# Side-chain swaps in a minibinder against Shimia acyloxyacyl hydrolase

The site on acyloxyacyl hydrolase from Shimia is built mostly of β-strands, where greasy side chains lie among small and polar ones. The chemical problem is to fit a helical, 74-residue binder against this uneven surface without leaving gaps or burying polar groups that have no partner. All structures and binding effects described here are computed, and none is measured.

Target sequence: MKNFCMVCATLLFTSQASAQEVVVGLGFSDFSDGSALDAATLQLEYTATPFKSTERWDHHFGGILTVDNESDVFVGFGVLSRYSLQNDWFLEGSFRPGLFFEGVSLNDLGQTLEFRSALAVGRYVGESSAVSLELSHKSNGGLSSTNPGVNKLSLRYHHSF

Starting binder: MPRYYRRRYGGRDDDYDDDDDEELIALVLIIILLLAYGKPGEAAELLAEFFDDDDDDDDFVVSFLSAFIFLWSF

Computed backbone of the complex, before any changes:
């Protein structure tokens, strides 16, 4: 019985050392297009434990899935880097190539290669929680002249486990 | 993760004078706002003024922000 209590306590103390994250976010306002009818995007992210850490930097692999109110879907995977600041603040940058699926219905059967870049400022607000503000840019990198970039500002909630 | 924040015993006790992290947070927030309103040139100018203070010890952060603003054009 006491052995189980010690193991549980140890697991609780160590669970915060190098945590994975699940991130849920809501994106809104597309400012790069004059007629932004797309007001909302739901995003879900998974961030692995860091593959490299230095004094203030942690570098992670991570995936992202976004769905907007027109049923466009982006699935991306790449790297993100988090820079730790004082008072539980952090900065985060990410670059995630991926596939864009327009409105499941039409257009080319398909997926288009797109690149998502993002910059965020966040703060840890609990032992396993953080909130952040993220600005993202997603485009095909000029691979098609008819694919203008998409910019979103997102509020995110991070849960570490 | 929080072990870094308790390293104030290093004998150099000038850390409460100048909290560079607060300035960096403000810079990044302003860059985010400028980019959100479609003003990447102004964001680049702000970053350049920050870089002109050659005391900046975070070349890596400045380089990352520069690359992000550059990618904004694509």
């Amino acid at each position: 019985m006491k052995n189980f209590c010690m193991v549980c306590a140890t697991l609780l103390f160590t669970s915060q050392a190098s945590a994975q994250e699940v991130v849920v976010g809501l994106g809104f306002s597309d400012f790069s297009d004059g007629s932004a009818l797309d007001a909302a995007t739901l995003q879900l992210e998974y961030t692995a434990t860091p593959f490299k850490s230095t004094e203030r930097w942690d570098h992670h692999f991570g995936g992202i899935l976004t769905v907007d109110n027109e049923s466009d879907v982006f699935v991306g995977f790449g790297v993100l880097s988090r820079y730790s600041l004082q008072n539980d603040w952090f900065l985060e940058g990410s670059f995630r190539p991926g596939l864009f699926f327009e409105g499941v219905s039409l257009n080319d059967l398909g997926q288009t290669l797109e690149f998502r870049s993002a910059l965020a400022v966040g703060r840890y607000v609990g032992e396993s929680s953080a909130v952040s503000l993220e600005l993202s840019h997603k485009s095909n990198g000029g691979l098609s002249s008819t694919n203008p970039g998409v910019n979103k500002l997102s509020l995110r909630y991070h849960h570490s486990f | 993760m929080p072990r870094y924040y308790r390293r104030r015993y290093g004998g150099r006790d000038d850390d409460y004078d100048d909290d560079d992290d607060e300035e960096l947070i403000a810079l990044v927030l302003i860059i985010i706002l400028l980019l959100a309103y479609g003003k990447p040139g102004e964001a680049a100018e702000l970053l350049a003024e920050f870089f002109d203070d050659d005391d900046d010890d975070d070349d890596f952060v400045v380089s990352f922000l520069s690359a992000f603003i550059f990618l904004w054009s694509f």

Each variant makes swaps in the baseline, the best binder so far. Because swaps come in groups, explanations for individual positions are inferences.

## 1. R12P + I32M

Binder Arg12 lies in a loop without steady target contact, while Ile32 in helix 1 rests on target Leu119 and Leu135. The result is a large predicted gain, and this variant becomes the baseline. In a shifted pose, Met32 keeps both partners and adds target Ala120, Leu133 and Glu134. Its long, flexible chain plausibly covers the sheet better, although Pro12, still without contacts, could help by stiffening the loop.

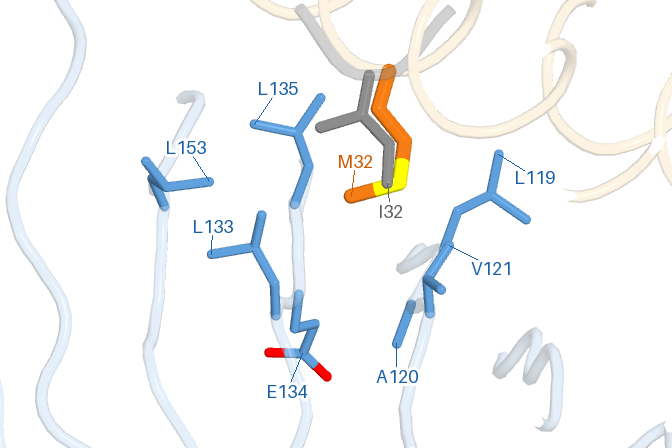
I32M near target Leu119, Leu133 and Leu135, with the old side chain gray, the new one orange and target residues blue. Dashes in these pictures mark polar contacts in a single prediction; the text follows the consensus of the predictions, so the two can differ.

## 2. I25P + F50E

Binder Ile25 in helix 1 touches target Leu85 and Trp89; Phe50 in helix 2 has no regular partner. Predicted affinity is far lower, so the baseline stays. Pro25 retains those contacts, but the pose moves and binder Asp21 loses its hydrogen bond to the target Gln86 backbone. Proline probably distorts the helix, and Glu50 may also disturb the fold.

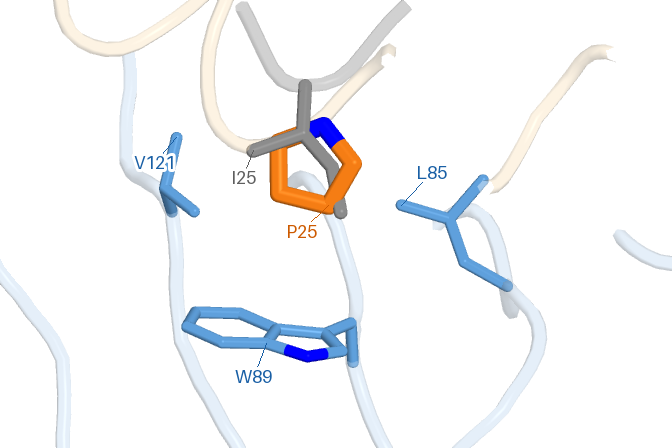
I25P beside target Leu85, Trp89 and Val121.

## 3. Y4F + D18T

Binder loop residue Tyr4 lies against target Tyr124, Glu127, Ser128, Ser129 and Ser160, and Asp18 in helix 1 hydrogen-bonds to target Gln86. The variant ranks about level and is not kept. Phe4 leaves its patch as the pose shifts, and Thr18 touches Gln86 without the bond. Neither original interaction appears essential.

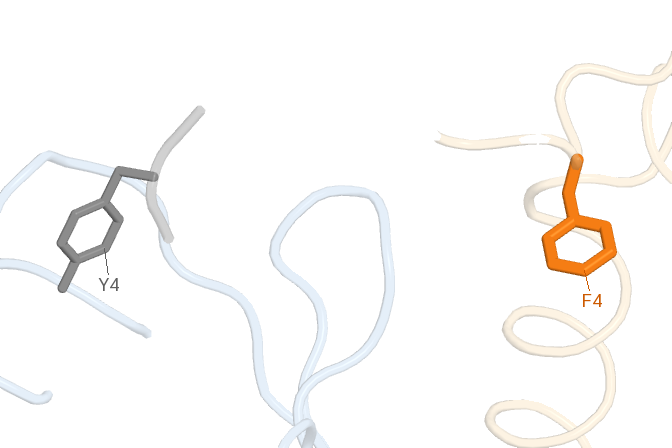
Y4F, with the old binder overlaid on the new pose and no target residue close enough to draw.

## 4. M32V + A36T

In helix 1, binder Met32 spans the patch from target Leu119 to Leu135, and Ala36 also meets Leu135. A large predicted loss leaves the baseline in place. No reliable pose emerges, so new contacts cannot be assigned. Valine lacks methionine's reach, and both incoming residues are β-branched, a shape that helices tend to disfavor.

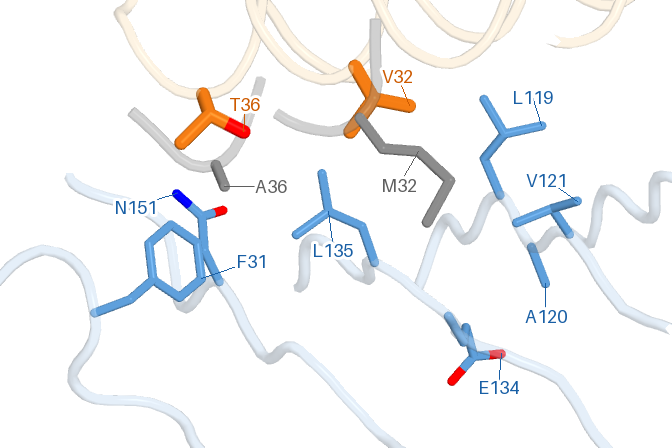
M32V + A36T near target Phe31, Leu119 and Leu135.

## 5. R6N + I25Y

Binder loop residue Arg6 has no steady partner, whereas Ile25 sits against target Leu85 and Trp89. This variant ranks far worse and is dropped. Again the model cannot place the binder with confidence. Tyrosine may be too bulky for the space that isoleucine fills, though an effect of Asn6 cannot be excluded.

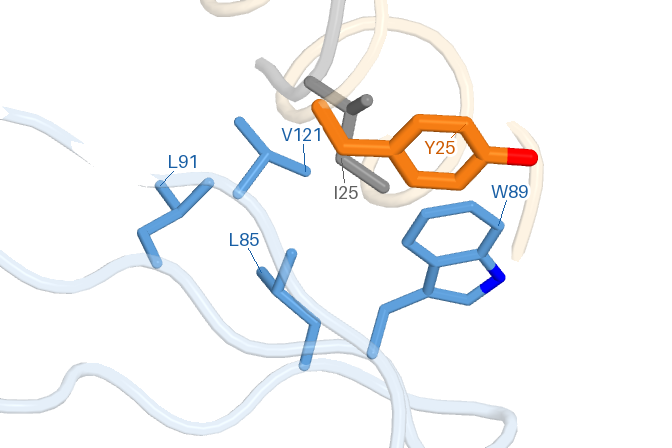
I25Y among target Leu85, Trp89, Leu91 and Val121.

## 6. Y4P + V61L

Binder Tyr4 covers the patch around target Tyr124, and Val61 in helix 3 touches target Trp57 and Tyr83. The variant is predicted to bind more tightly and becomes the baseline. The pose shifts, Pro4 has no lasting contact, and Leu61 keeps both aromatic partners. Leucine's longer reach and greater helix preference may help, but the contacts alone do not explain the gain.

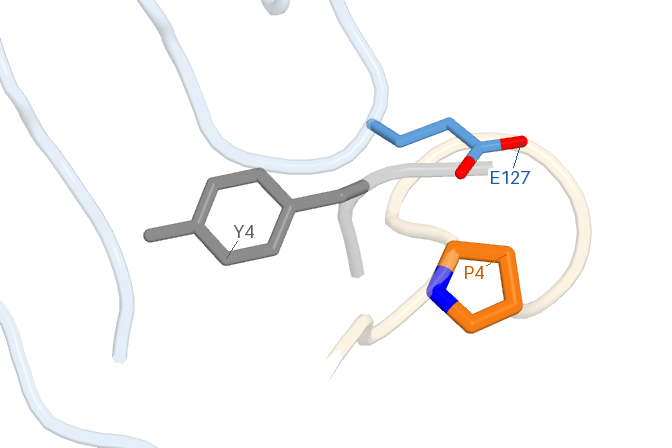
Y4P near target Glu127, with the old binder overlaid on the new pose.

## 7. Y5W + I25T

Binder loop residue Tyr5 makes no consistent contact, and Ile25 still meets target Leu85 and Trp89. Predicted affinity is lower, and the baseline holds. Trp5 finds no partner, while Thr25 only grazes target Leu85 and Val121. In the altered pose, binder Ala36 also leaves target Phe31 and Leu135. A smaller, polar residue at 25 probably anchors helix 1 less well.

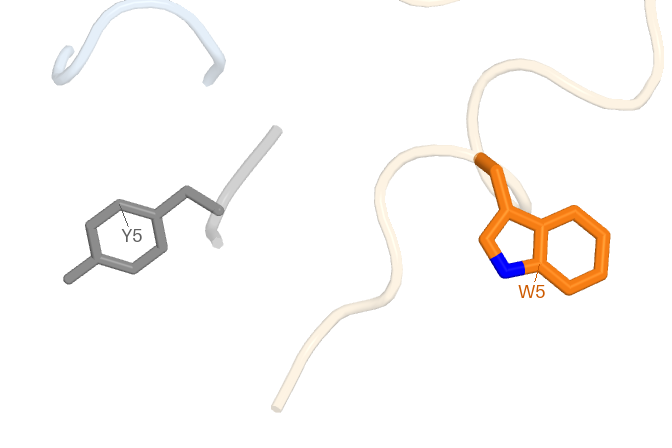
Y5W, with the old binder overlaid on the new pose and no target residue within drawing range.

## 8. D21E + M32L

Binder Asp21 in helix 1 forms a salt bridge with target Arg56, touches Leu85 and hydrogen-bonds to the Gln86 backbone. Binder Met32 reaches from target Leu119 to Leu135. The pair brings a predicted loss and is discarded. Glu21 reproduces the aspartate's interactions, but Leu32 retains only Leu119. This points to position 32, where a branched chain seems unable to match methionine's coverage.

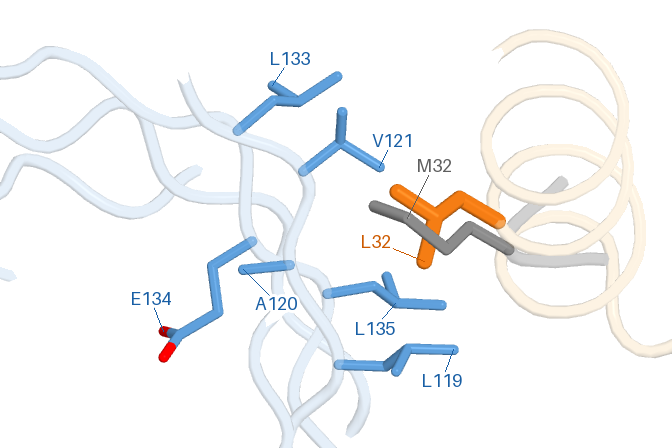
M32L beside target Leu119, Ala120, Leu133 and Leu135.

## 9. F64I + F68W

In helix 3, binder Phe64 contacts target Trp57, Ser81 and Gly93, while Phe68 covers target Gly93, Ser94 and Ser117 through Leu119. The variant is predicted to bind far more weakly and is set aside. Ile64 keeps only Trp57. Trp68 hydrogen-bonds to the target backbone at Ser94 and Ala118 but loses Ser117 and Leu119. The new bonds apparently cannot offset the poorer packing.

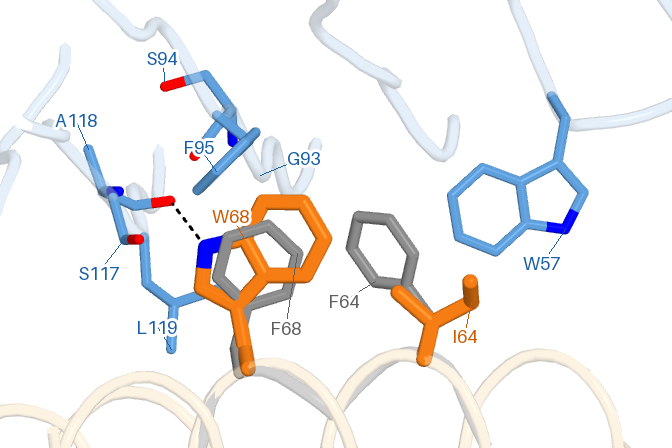
F64I + F68W near target Trp57, Gly93, Ser94 and Ala118.

## 10. D18E + Y37K

Binder Asp18 now only brushes target Gln86, and Tyr37, also in helix 1, leans on target Phe31. Predicted affinity is essentially unchanged, as is the baseline. Neither Glu18 nor Lys37 holds a contact, and binder Ala36 also loses Phe31. That target loop seems to contribute little.

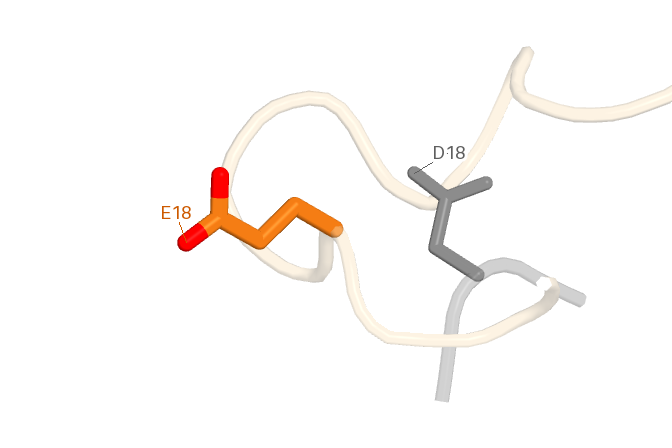
D18E, with the old binder overlaid on the new pose and no target residue near enough to show.

## 11. F68Q + W72M

Binder Phe68 lies across the strands bearing target Gly93 and Ala118. Farther along helix 3, Trp72 contacts target Ser117, Ala118 and Leu135 through His137, and hydrogen-bonds to Asn151. A predicted gain makes this the baseline. Gln68 bonds to the target backbone at Ser94 and Ala118 while still touching Leu119. Met72 preserves the tryptophan's packing partners without the Asn151 bond, and binder Phe74 gains a backbone bond to target His137. A slim, neutral amide may satisfy the backbone without the bulk of Trp68, although Met72 could share the credit.

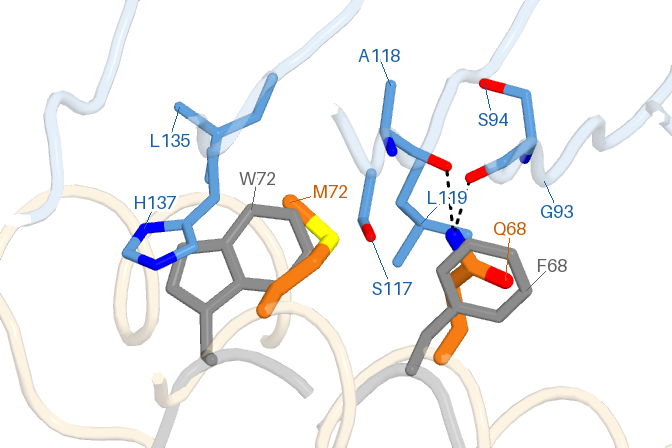
F68Q + W72M near target Ser94, Ala118, Leu119 and His137.

## 12. L61A + Q68E

Binder Leu61 contacts target Trp57 and Tyr83, and Gln68 bonds to the backbone of target Ser94 and Ala118. The predicted loss is large, and neither swap is kept. The binder shifts, Ala61 loses Tyr83, and Glu68 keeps the backbone bonds but leaves target Leu119. Alanine probably leaves a gap, while glutamate may pay heavily for burying its charge.

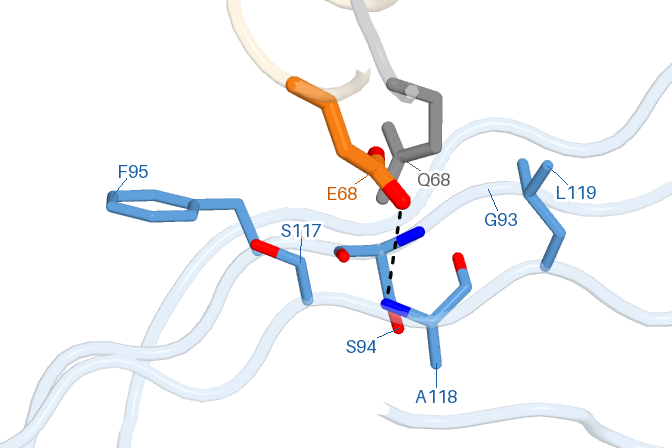
Q68E beside target Gly93, Ser94, Ser117 and Ala118.

## 13. L29W + A36M + F64N

In helix 1, binder Leu29 touches target Val121, and Ala36 meets target Phe31 and Leu135. Binder Phe64 covers target Trp57, Ser81 and Gly93. Ranking far worse, the variant is not carried forward. Its pose is too uncertain to interpret. The larger residues may crowd helix 1, and Asn64 removes a broad nonpolar surface.

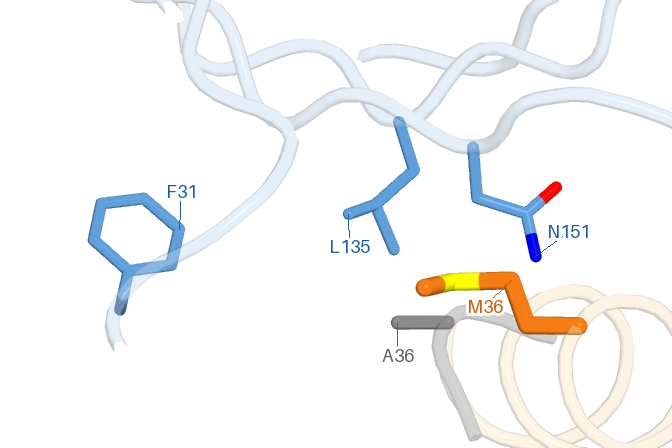
A36M near target Phe31, Leu135 and Asn151.

## 14. L35Q + M72F

Binder Leu35 in helix 1 touches target Leu135 and bonds through its backbone to target Asn151. Binder Met72 lies over target Ser117, Ala118 and Leu135 through His137. Predicted affinity falls sharply, so the baseline remains. Gln35 makes only glancing contacts. Phe72 keeps methionine's partners, but binder Gln68 loses its packing against target Gly93 and Ala118. Added polarity at 35 or a rigid ring at 72 could be responsible.

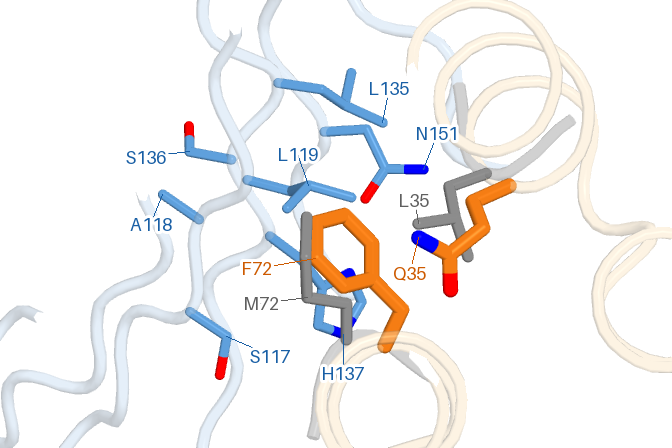
L35Q + M72F near target Leu119, Leu135, His137 and Asn151.

## 15. L24I + D58N + F74Q

Binder Leu24 in helix 1 touches target Leu91, and loop residue Asp58 hydrogen-bonds to target Tyr83. The binder's terminal Phe74 bonds through its backbone to target His137 and Ser139. This variant ranks better and takes over as the baseline. Ile24 and Asn58 scarcely reach their partners, and Gln74 keeps the Ser139 bond, while binder Met72 now supplies a backbone bond to His137. These contacts offer no clear explanation for the predicted gain.

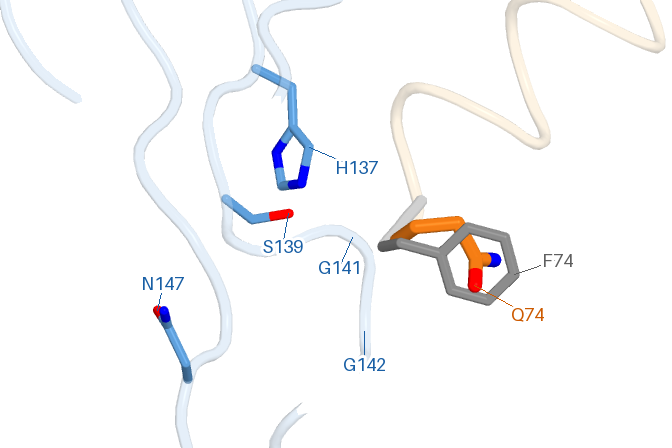
F74Q near target His137, Ser139 and Asn147.

## 16. R7G + D57N

Binder Arg7 and Asp57 occupy loops and have no steady target partners. The ranking hardly moves, and the baseline is retained. Neither replacement makes contact, though the pose shifts and binder Gln74 loses its bond to target Ser139. These loop charges appear dispensable.

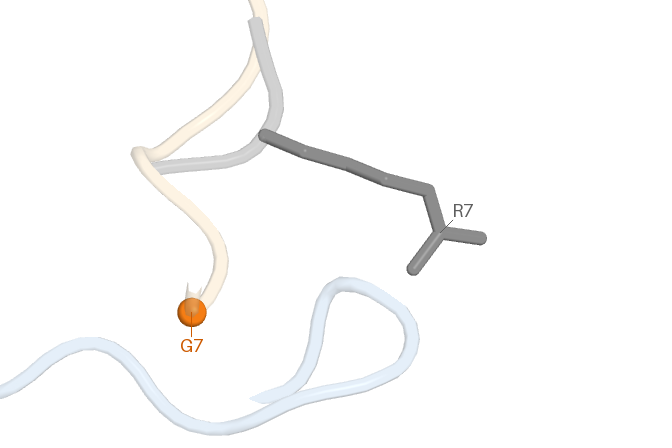
R7G, with the old binder overlaid on the new pose and no target residue close enough to draw.

## 17. D18L + F60E

Binder Asp18 skims target Gln86 and Asn87, while Phe60 in helix 3 rests on target Trp57. The variant is predicted to bind about as tightly and is not adopted. Leu18 remains peripheral, and Glu60 both touches and hydrogen-bonds to Trp57. That bond may compensate for the lost aromatic ring.

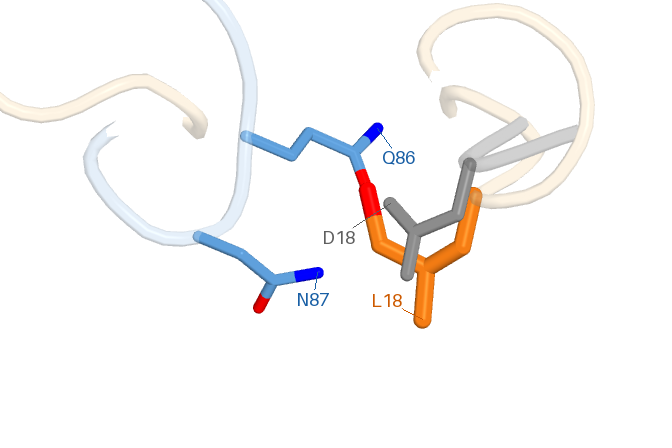
D18L beside target Gln86 and Asn87.

## 18. G10E + D57N

Binder Gly10 and Asp57, both in loops, lack regular target contacts. There is no appreciable predicted change, so the baseline stands. The replacements also find no partners, and binder Gln74 again loses its bond to target Ser139, suggesting that this bond matters little.

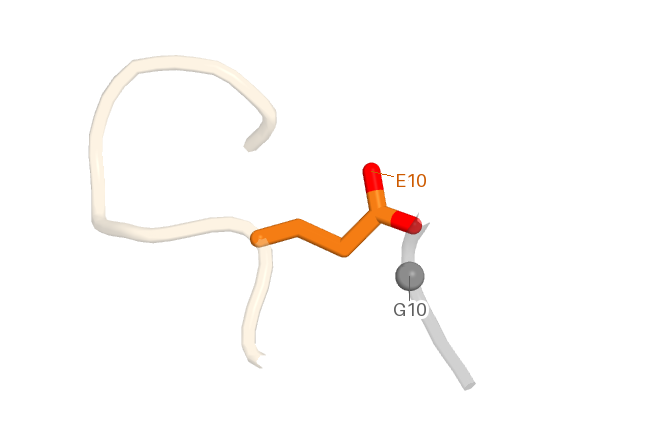
G10E, with the old binder overlaid on the new pose and no target residue nearby to show.

## The final design

Variant 15 is the best overall, with a confidently modelled interface and far higher predicted affinity than the starting binder. It carries Y4P + R12P + L24I + I32M + D58N + L61 from V61L + F68Q + W72M + F74Q.

Final binder: MPRPYRRRYGGPDDDYDDDDDEEIIALVLIIMLLLAYGKPGEAAELLAEFFDDDDDDNDFLVSFLSAQIFLMSQ

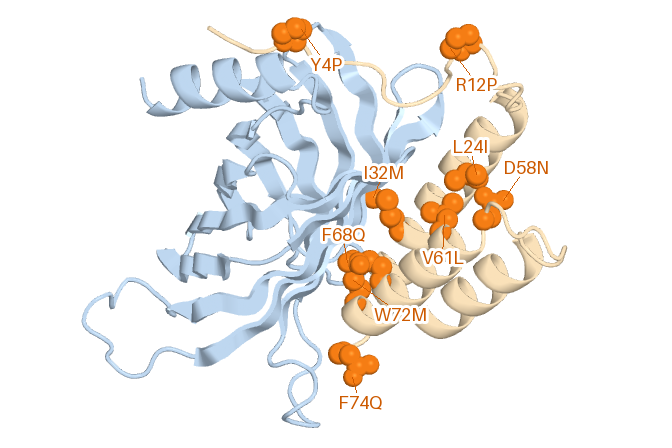
The final complex, with the target pale blue, the binder pale orange and side chains that differ from the start as orange spheres.

## What the target wants from a binder

The predictions favor two helices laid against the sheet. On binder helix 1, they favor isoleucine at 25 against target Leu85 and Trp89, and methionine at 32 reaching from target Leu119 to Leu135. Binder Val28 and Leu29 extend this nonpolar face, Leu35 and a small residue at 36 appear worth keeping, and an acid at 21 pairs with target Arg56.

On binder helix 3, they favor leucine at 61 against target Trp57 and Tyr83, phenylalanine at 64 over target Gly93, neutral glutamine at 68 for the backbone of target Ser94 and Ala118, and flexible methionine at 72. Binder positions 18, 37 and 60 and the loop positions 7, 10 and 57 appear tolerant.

The predictions argue against proline, tyrosine or threonine at binder position 25, branched residues at 32, smaller side chains at 61 or 64, and tryptophan or a negative charge at 68. Each of these preferences is inferred from combined swaps.